Engineer: The target is a four-helix bundle copper-binding protein from Bacillales. The site mixes acidic and basic side chains with small nonpolar patches and exposed loop backbone. How does an antibody cover such a surface without leaving polar groups unpaired?

The target sequence is: MMFPRVHKIVQECGAMCEHMASHFLCMPDARSRIHQIQLLRDCATICETLSCYIARRSVFAKAAANLCAYICEVCGNECAKFADRESQMCSRMCLKCAQECRTFAA

The starting antibody Fv is: VH: QVQLVQSGAEVKKPGASVKVSCKASGYTFTDYNINWMRQAPGQGLEWMGWISTYRDVTTYADKFQGRVTFTLDTSISTAYMELSRLRSDDTAVYYCARFDEEYSAALYWGQGTLVTVSS VL: DVVMTQSPLSLPVTLGQPASISCRSSQSLLDSEGNDLLHWYLQKPGQSPQLLIYLASNRFSGVPDRFSGSGSGTDFTLKISRVEAEDVGVYYCMQNAGRTITFGQGTKLEIK

Predicted starting complex, target first:
């Protein structure tokens, strides 16, 4: 593989978060999910940024990975509060991504 | 072989608290959330909330917010539900259930714990 | 919270005849993949609830094929093609599409 293992994990997490943010915004209960949606968007953005930094071997990749881990953990914990299948799947993805980012930054 | 075994029946006075245990076996406890339901005599099922066994994150139904607490002891694969300031209308059978992502549903249920609140 | 409304609440049925139970939700239960997050449970007398149908139409393992689920969005139906004595109990629909989980009121099925 041309890139570290975390690169694929971060891309997948970012895509899931972006998808879920868009989906929940259109749901009838969107107002009960505003905090979740905001975190999903933040998580998607930092994951995309980290993906780019890993690919270009940026001197900032490890610092971005630390932030990505933190945001993914907060987002994952928020998603875990919602009973629906998709929130639970997203929570597990975000928390896995957070762990992999911490390993990368170490 | 998945099994959820709950603690025995309890009789409590109004104003007291009760703590029901739910011991899981036959699977990796931290892979699945635990839901709590109750059923008053002759009544339907009522969801009280759930706890993520992975991150110790809880969600409570609005009706029970402020009176119910879910906790875990992952070293013995056990979930707990504590309900405080008991009233006579809290008399019910309390169930724990494992939520399975594959089915998007609570698949395995404990046997139930009768809590009777009477003066 | 998503309100789940079942009808009828009491369902006496002659042995061998069909039975039908309706469940309506206050909002769509569809997820982003097109799955309806609606499930059916049976609670036989003296027992814990058991899963019959998941995601609106899928029979759980071991559930007889006389049970079928249908519907989408807000309107769902559980059908029993030929009621047997062992089908006696209370049937519940349950949703987990929202932030919380809610059940219908229950439908008590009895043999006439």
């Amino acid at each position: 593989m041309m890139f570290p293992r975390v690169h694929k994990i971060v891309q997948e997490c970012g895509a899931m978060c972006e998808h879920m943010a868009s989906h929940f915004l259109c749901m009838p209960d969107a107002r009960s999910r505003i905090h979740q949606i905001q975190l999903l968007r933040d998580c998607a953005t930092i994951c995309e940024t980290l993906s780019c930094y890993i690919a270009r071997r940026s001197v900032f990749a490890k610092a971005a990975a630390n932030l990505c881990a933190y945001i993914c953990e907060v987002c994952g914990n928020e998603c875990a509060k919602f009973a629906d299948r998709e929130s639970q799947m997203c929570s597990r993805m975000c928390l896995k991504c957070a762990q992999e980012c911490r390993t990368f930054a170490a | 072989q998945v099994q959820l075994v709950q603690s025995g029946a309890e009789v409590k006075k109004p104003g007291a608290s009760v703590k029901v245990s739910c011991k899981a076996s036959g699977y990796t406890f931290t892979d699945y959330n635990i839901n709590w339901m109750r059923q008053a005599p002759g009544q339907g099922l009522e969801w009280m909330g759930w706890i993520s066994t992975y991150r110790d994150v809880t969600t409570y139904a609005d009706k029970f917010q402020g009176r119910v607490t879910f906790t875990l002891d992952t070293s013995i694969s056990t979930a707990y539900m504590e309900l405080s300031r008991l009233r006579s209308d809290d008399t019910a059978v309390y169930y724990c259930a494992r939520f399975d992502e594959e089915y998007s549903a609570a698949l395995y249920w404990g046997q139930g714990t009768l809590v009777t609140v009477s003066s | 919270d998503v309100v789940m409304t079942q009808s009828p609440l009491s369902l006496p049925v002659t042995l061998g005849q069909p039975a039908s139970i309706s469940c309506r939700s206050s909002q769509s239960l569809l997820d982003s993949e097109g799955n309806d997050l609606l499930h059916w449970y049976l609670q036989k007398p003296g027992q814990s609830p058991q899963l019959l149908i998941y995601l609106a139409s899928n029979r759980f393992s071991g559930v007889p094929d006389r049970f079928s689920g249908s519907g989408s969005g807000t309107d769902f139906t559980l059908k029993i093609s030929r009621v047997e004595a062992e089908d006696v109990g209370v049937y519940y629909c349950m949703q987990n599409a929202g932030r919380t989980i809610t059940f219908g009121q229950g439908t008590k099925l009895e043999i006439k």

Analyst: It has to offer those groups substitutes for the water it displaces. All structures and binding changes here are computed by a model, and none is measured. Numbering is sequential along each chain, and each candidate is compared with the parent, the best design so far.

Engineer: What does light-chain S32D do in CDR-L1?

Analyst: It is predicted to diminish binding. The serine hydrogen-bonds to target H19 and E86 and rests against H23. The candidate cannot be placed reliably, so the cause is an inference, but a carboxylate here would probably repel E86.

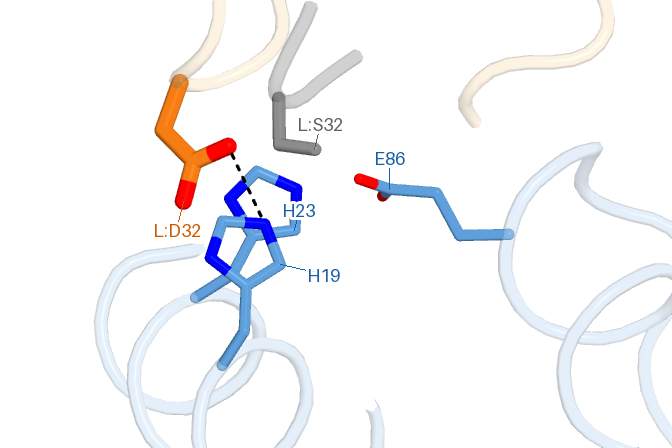
Light-chain S32D beside target H19, H23 and E86, with the old side chain gray, the new one orange and target residues blue. These views use one predicted model apiece and draw its polar contacts as dashes; only those that persist from model to model count as bonds in the text.

Engineer: And heavy-chain T59Y + light-chain S32H?

Analyst: Predicted binding is far weaker. In the parent, heavy-chain T59 in CDR-H2 hydrogen-bonds to the backbone of target K81. Both replacements put rings where small hydroxyl side chains make polar contacts. Crowding is plausible, but there is no dependable structure, and neither can be blamed alone.

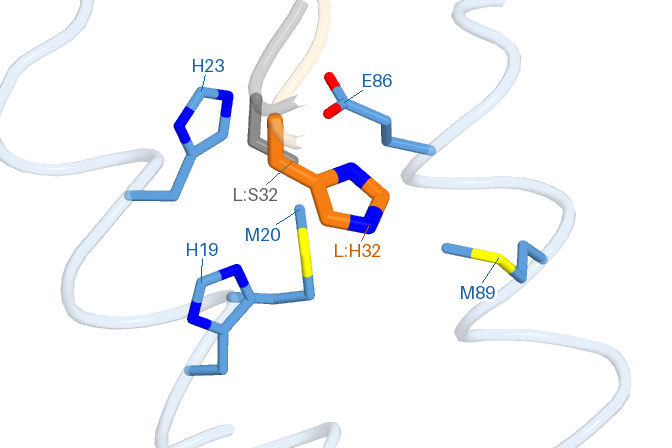
Light-chain S32H with target H19, M20, H23, E86 and M89.

Engineer: How about heavy-chain S104R + light-chain D31N?

Analyst: The calculation strongly disfavors it. Heavy-chain S104 in CDR-H3 lies against target R85, where an arginine could be repelled. Light-chain D31 sits close to target E86, so removing its charge might seem helpful. With the binding geometry uncertain and both changed together, their effects cannot be separated.

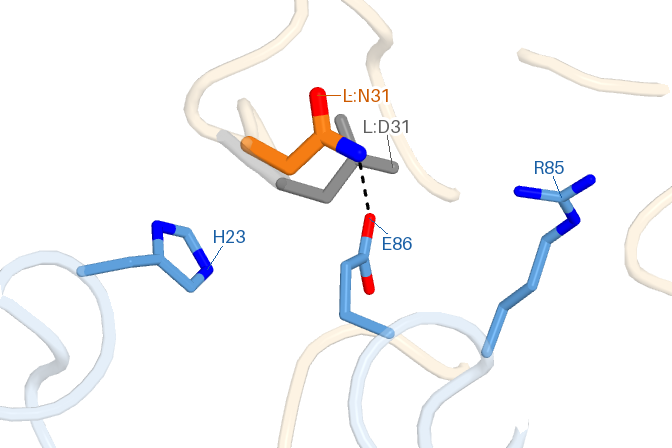
Light-chain D31N near target H23, R85 and E86.

Engineer: What happens with heavy-chain E101S in CDR-H3?

Analyst: Predicted binding is about the same, so the parent stays. The glutamate only grazes target R85, Q88, M89 and R92, and serine keeps just a faint contact with R85. Despite the nearby arginines, the charge appears to contribute little.

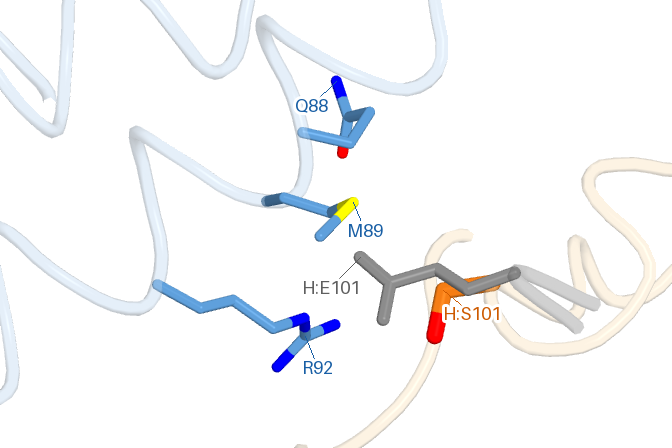
Heavy-chain E101S with target Q88, M89 and R92.

Engineer: What about light-chain S32R + N35D?

Analyst: That candidate is less likely to bind, by the model, and its placement is unresolved. Light-chain N35 only skims target R85. An aspartate might attract that arginine, but any benefit could be outweighed by swapping the compact, hydrogen-bonded serine for a long side chain.

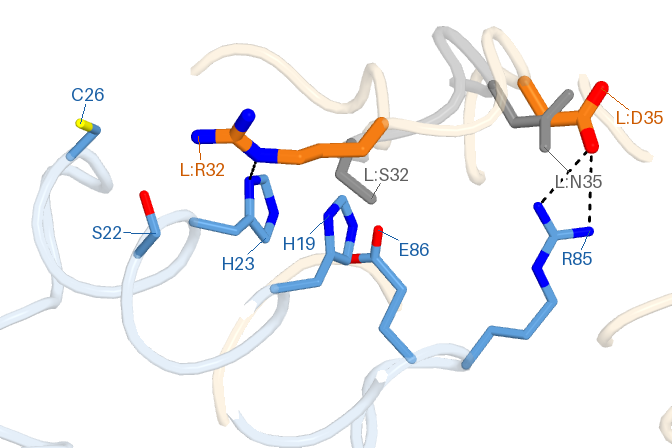
Light-chain S32R + N35D among target H19, S22, H23, C26, R85 and E86.

Engineer: How does heavy-chain D56G + light-chain L37D fare?

Analyst: It is predicted to boost binding, and both replacements enter the parent. Heavy-chain position 56 in CDR-H2 has no lasting target contact before or after. In CDR-L1, leucine leans on target R85, whereas aspartate only brushes D84 and R85. Meanwhile, light-chain N96 and G98 gain hydrogen bonds to the backbone of target A83. The pair may let CDR-L3 settle against that loop, though this comparison credits neither replacement alone.

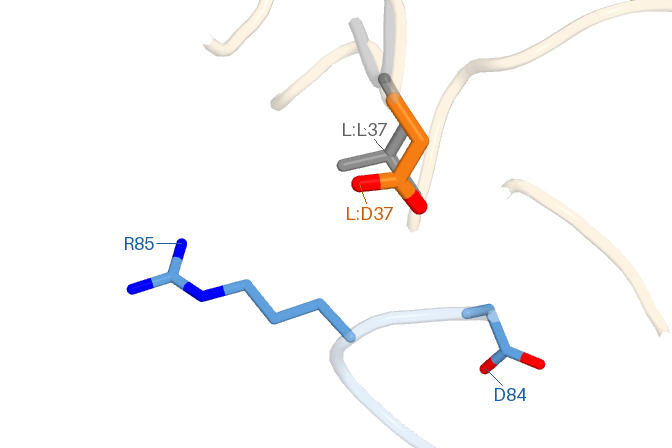
Light-chain L37D beside target D84 and R85.

Engineer: And light-chain F60L in CDR-L2?

Analyst: The prediction hardly moves, and the replacement is not kept. Neither residue makes sustained contact with the target, which fits the lack of effect.

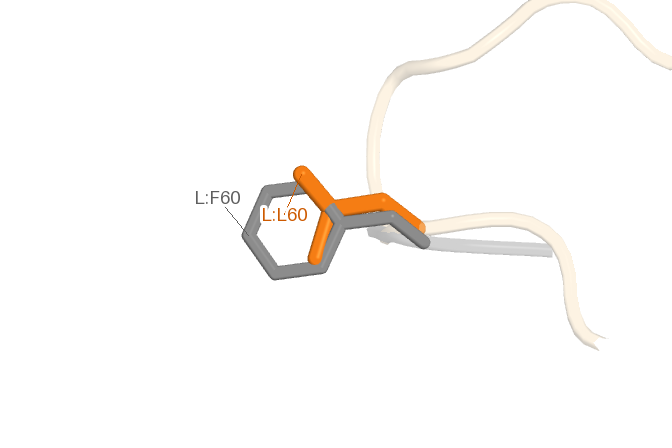
Light-chain F60L, with no target residue close enough to draw.

Engineer: What comes of heavy-chain T59W + light-chain G98K?

Analyst: Binding is predicted to fall sharply, and no trustworthy complex emerges. In the parent, light-chain G98 makes backbone hydrogen bonds with target A83 and D84. Glycine allows close approach and backbone shapes that lysine may not. Tryptophan also removes the threonine hydroxyl suited to bonding with target K81's backbone, so either change could be responsible.

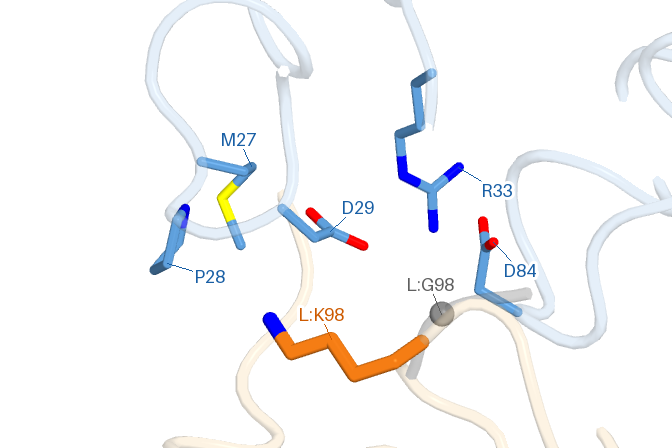
Light-chain G98K with target M27, P28, D29, R33 and D84.

Engineer: How about light-chain S32E + A97N?

Analyst: By the model, it is much less likely to bind. The parent's A97, in CDR-L3, hydrogen-bonds through its backbone to target R33. Asparagine might disturb that loop, while glutamate would bring negative charge toward target E86. Both ideas are tentative because the candidate has no reliable bound arrangement.

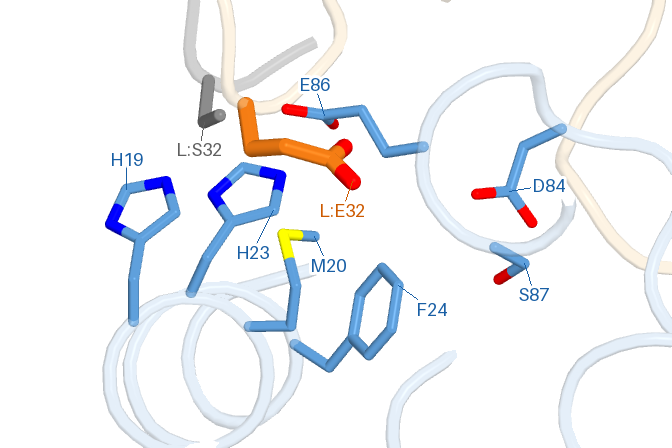
Light-chain S32E laid onto the earlier design's pose, near target residues including H19, H23, D84 and E86.

Engineer: What does light-chain S32H do by itself?

Analyst: It is disfavored by the calculation. Histidine still hydrogen-bonds to target H19 and E86 and presses against both, as well as H23, but the backbone hydrogen bond to E86 is gone. Serine's small size may allow a closer fit than the ring does.

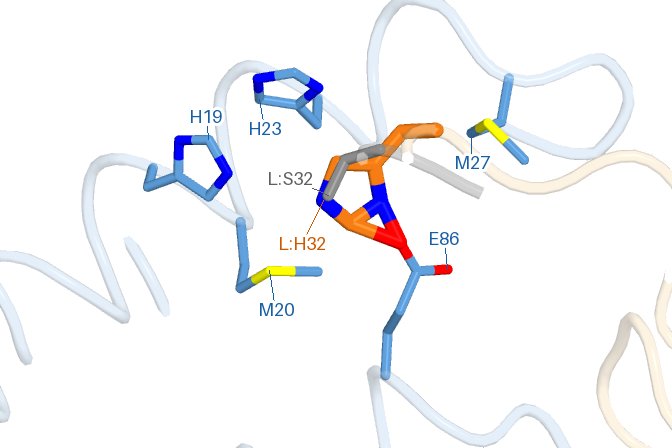
Light-chain S32H among target H19, M20, H23, M27 and E86.

Engineer: And heavy-chain R55S in CDR-H2?

Analyst: Predicted binding is essentially unchanged, and arginine stays. It forms a salt bridge with target E73 and lies along L95, but also sits near the positive R102. Serine only grazes target N77 and L95, and light-chain I101 loses its contact with target A83. Relief from repulsion may offset the lost attractions.

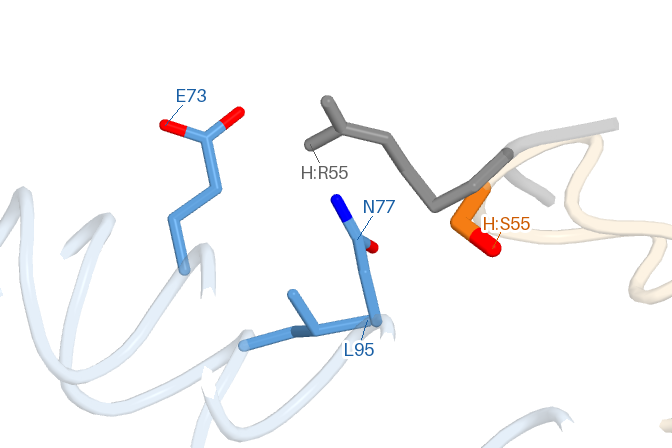
Heavy-chain R55S with target E73, N77 and L95.

Engineer: What about light-chain D37M?

Analyst: Predicted binding is weaker. Methionine lies against target R85, much as the original leucine does, while light-chain N96 loses its hydrogen bond to target A83 and light-chain A97 loses its bond to target R33. This suggests that aspartate matters in the earlier pair, perhaps because a greasy side chain here shifts CDR-L3.

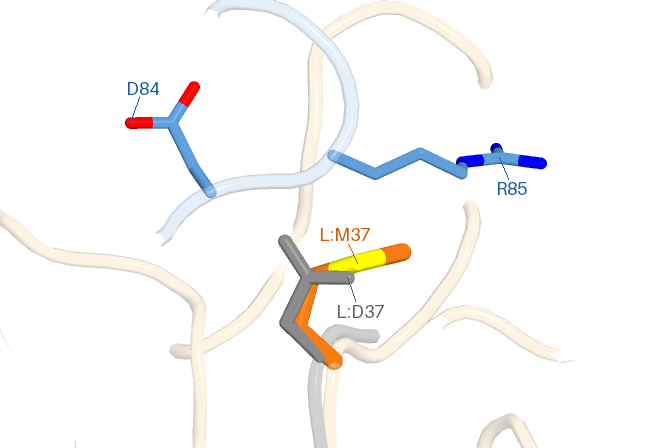
Light-chain D37M beside target D84 and R85.

Engineer: How does heavy-chain W50F in CDR-H2 fare?

Analyst: It is strongly favored by the calculation and becomes the parent. Tryptophan touches target F82, A83 and Q88, whereas phenylalanine lies along A80, K81, F82 and A83. The smaller ring seems to fit better where the helix runs into the loop. The predicted gain comes even though light-chain N96 loses contacts with target A83 and D84, so those are evidently dispensable here.

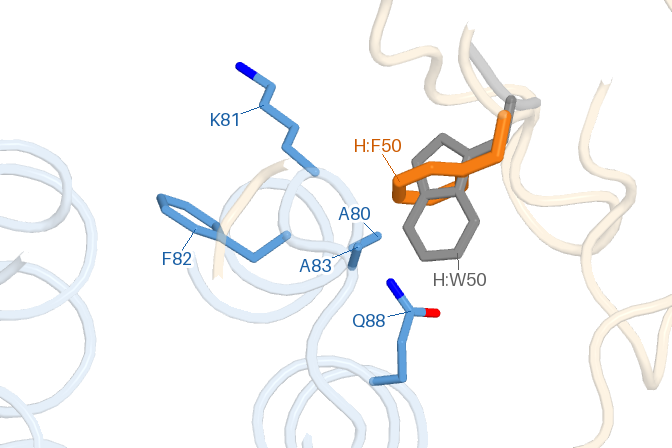
Heavy-chain W50F with target A80, K81, F82, A83 and Q88.

Engineer: What about heavy-chain F99I + S104N, both in CDR-H3?

Analyst: The calculation is indifferent, and neither is carried forward. Isoleucine gives up a marginal contact with target A83, and asparagine meets target R85 as serine does. Elsewhere, heavy-chain E101 leaves target Q88 and light-chain A97 loses its bond to target R33, but light-chain E33 escapes the like charge of target E86. These shifts may cancel.

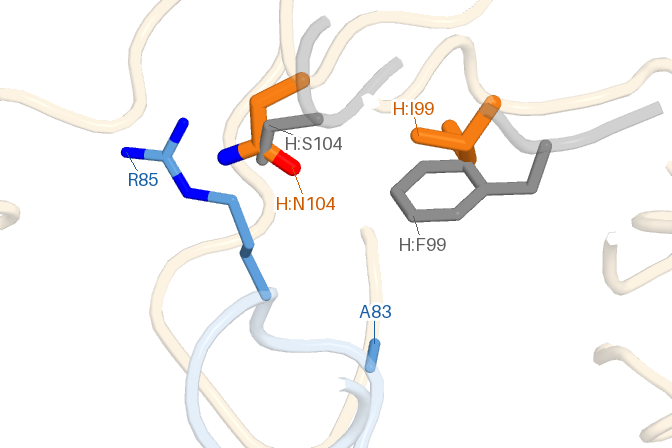
Heavy-chain F99I + S104N near target A83 and R85.

Engineer: And heavy-chain S52F in CDR-H2?

Analyst: Predicted binding is stronger, making this the parent. Serine scarcely reaches target A80, while phenylalanine spans A80, S91, R92 and L95. Heavy-chain T30 and N33 also gain hydrogen bonds to target R92, although heavy-chain F50 gives up target A80. The ring plausibly fills spare room between the helices and helps position R92.

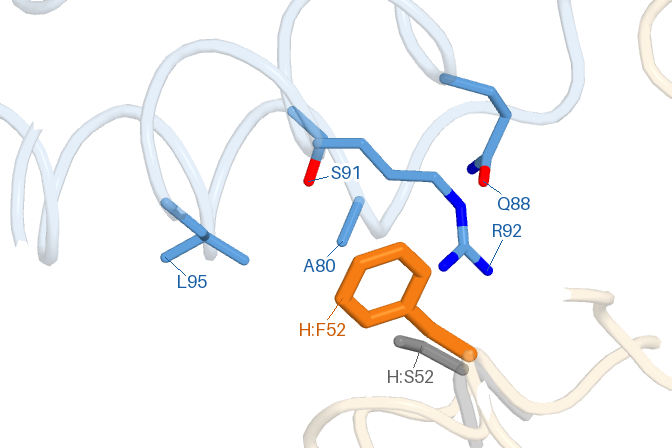
Heavy-chain S52F among target A80, Q88, S91, R92 and L95.

Engineer: What does heavy-chain F52T do from there?

Analyst: It comes out about level in the calculation, so phenylalanine remains. Threonine contacts only target A80, but heavy-chain Y54 gains hydrogen bonds to target Q88 and S91, and heavy-chain F50 reaches Q88. Heavy-chain R55 also moves clear of target R102. Against that, the bonds from heavy-chain N33 to target R92 and light-chain G98 to target A83 disappear. Neighbors seem able to compensate, so a large ring is not the only solution.

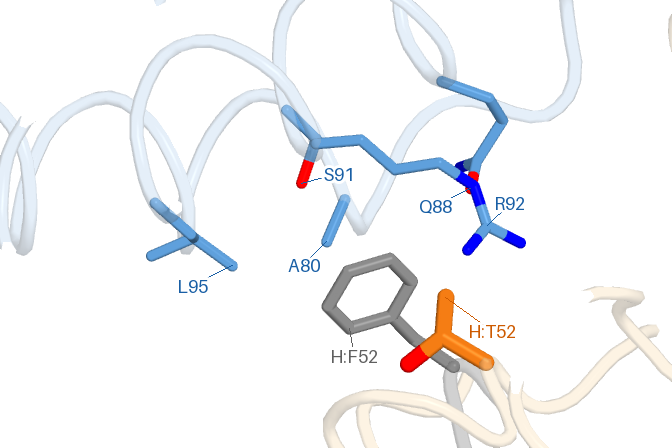
Heavy-chain F52T with target A80, Q88, S91, R92 and L95.

Engineer: How about heavy-chain S104E + light-chain I101V?

Analyst: The pair is predicted to diminish binding. Glutamate rests against target R85 without forming a salt bridge. In CDR-L3, the shorter valine hardly reaches target A83, and light-chain G98 loses its backbone bond to that residue. A looser hold on the loop could explain the result, but the replacements are not separated.

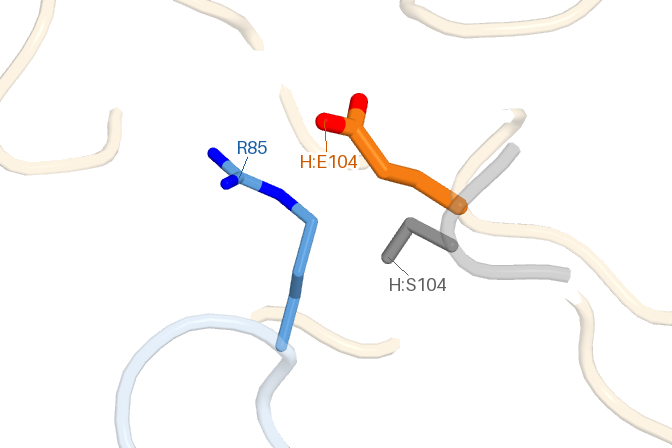
Heavy-chain S104E beside target R85.

Engineer: Which design comes out best overall?

Analyst: The one carrying heavy-chain W50F + S52F + D56G and light-chain L37D. Its predicted binding is far stronger than the starting design's, and its interface is modelled with confidence.

Its sequence is: VH: QVQLVQSGAEVKKPGASVKVSCKASGYTFTDYNINWMRQAPGQGLEWMGFIFTYRGVTTYADKFQGRVTFTLDTSISTAYMELSRLRSDDTAVYYCARFDEEYSAALYWGQGTLVTVSS VL: DVVMTQSPLSLPVTLGQPASISCRSSQSLLDSEGNDDLHWYLQKPGQSPQLLIYLASNRFSGVPDRFSGSGSGTDFTLKISRVEAEDVGVYYCMQNAGRTITFGQGTKLEIK

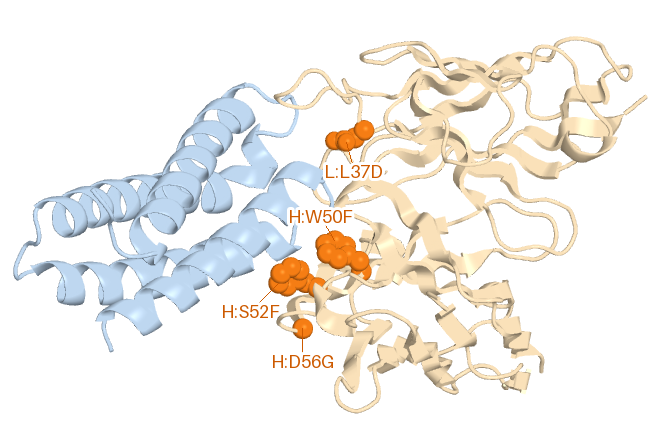
The whole final complex, with the target pale blue, the binder pale orange and side chains that differ from the start as orange spheres.

Engineer: So what does this target want from a binder?

Analyst: The predictions favor a close fit around target A80 through D84. On the heavy chain, that means phenylalanine over tryptophan at 50, with V57 alongside and T59 bonding to the target backbone. Heavy-chain position 52 accepts either phenylalanine, reaching toward target R92 and L95, or threonine supported by its neighbors. Heavy-chain T30, D31 and N33 supply hydrogen bonds to target R92.

On the light chain, the predictions favor a small, neutral serine at 32, facing target H19, H23 and E86, and aspartate over methionine at 37. The backbone of light-chain A97, G98 and R99 holds target R33, A83 and D84, with light-chain I101 resting against A83.

They argue against bulk or charge at light-chain 32 and, less certainly because the evidence comes from pairs, against large residues at heavy-chain 59 or light-chain 98 and charges at heavy-chain 104. Overall, they favor matching side-chain size and preserving backbone hydrogen bonds over simply placing opposite charges near each other.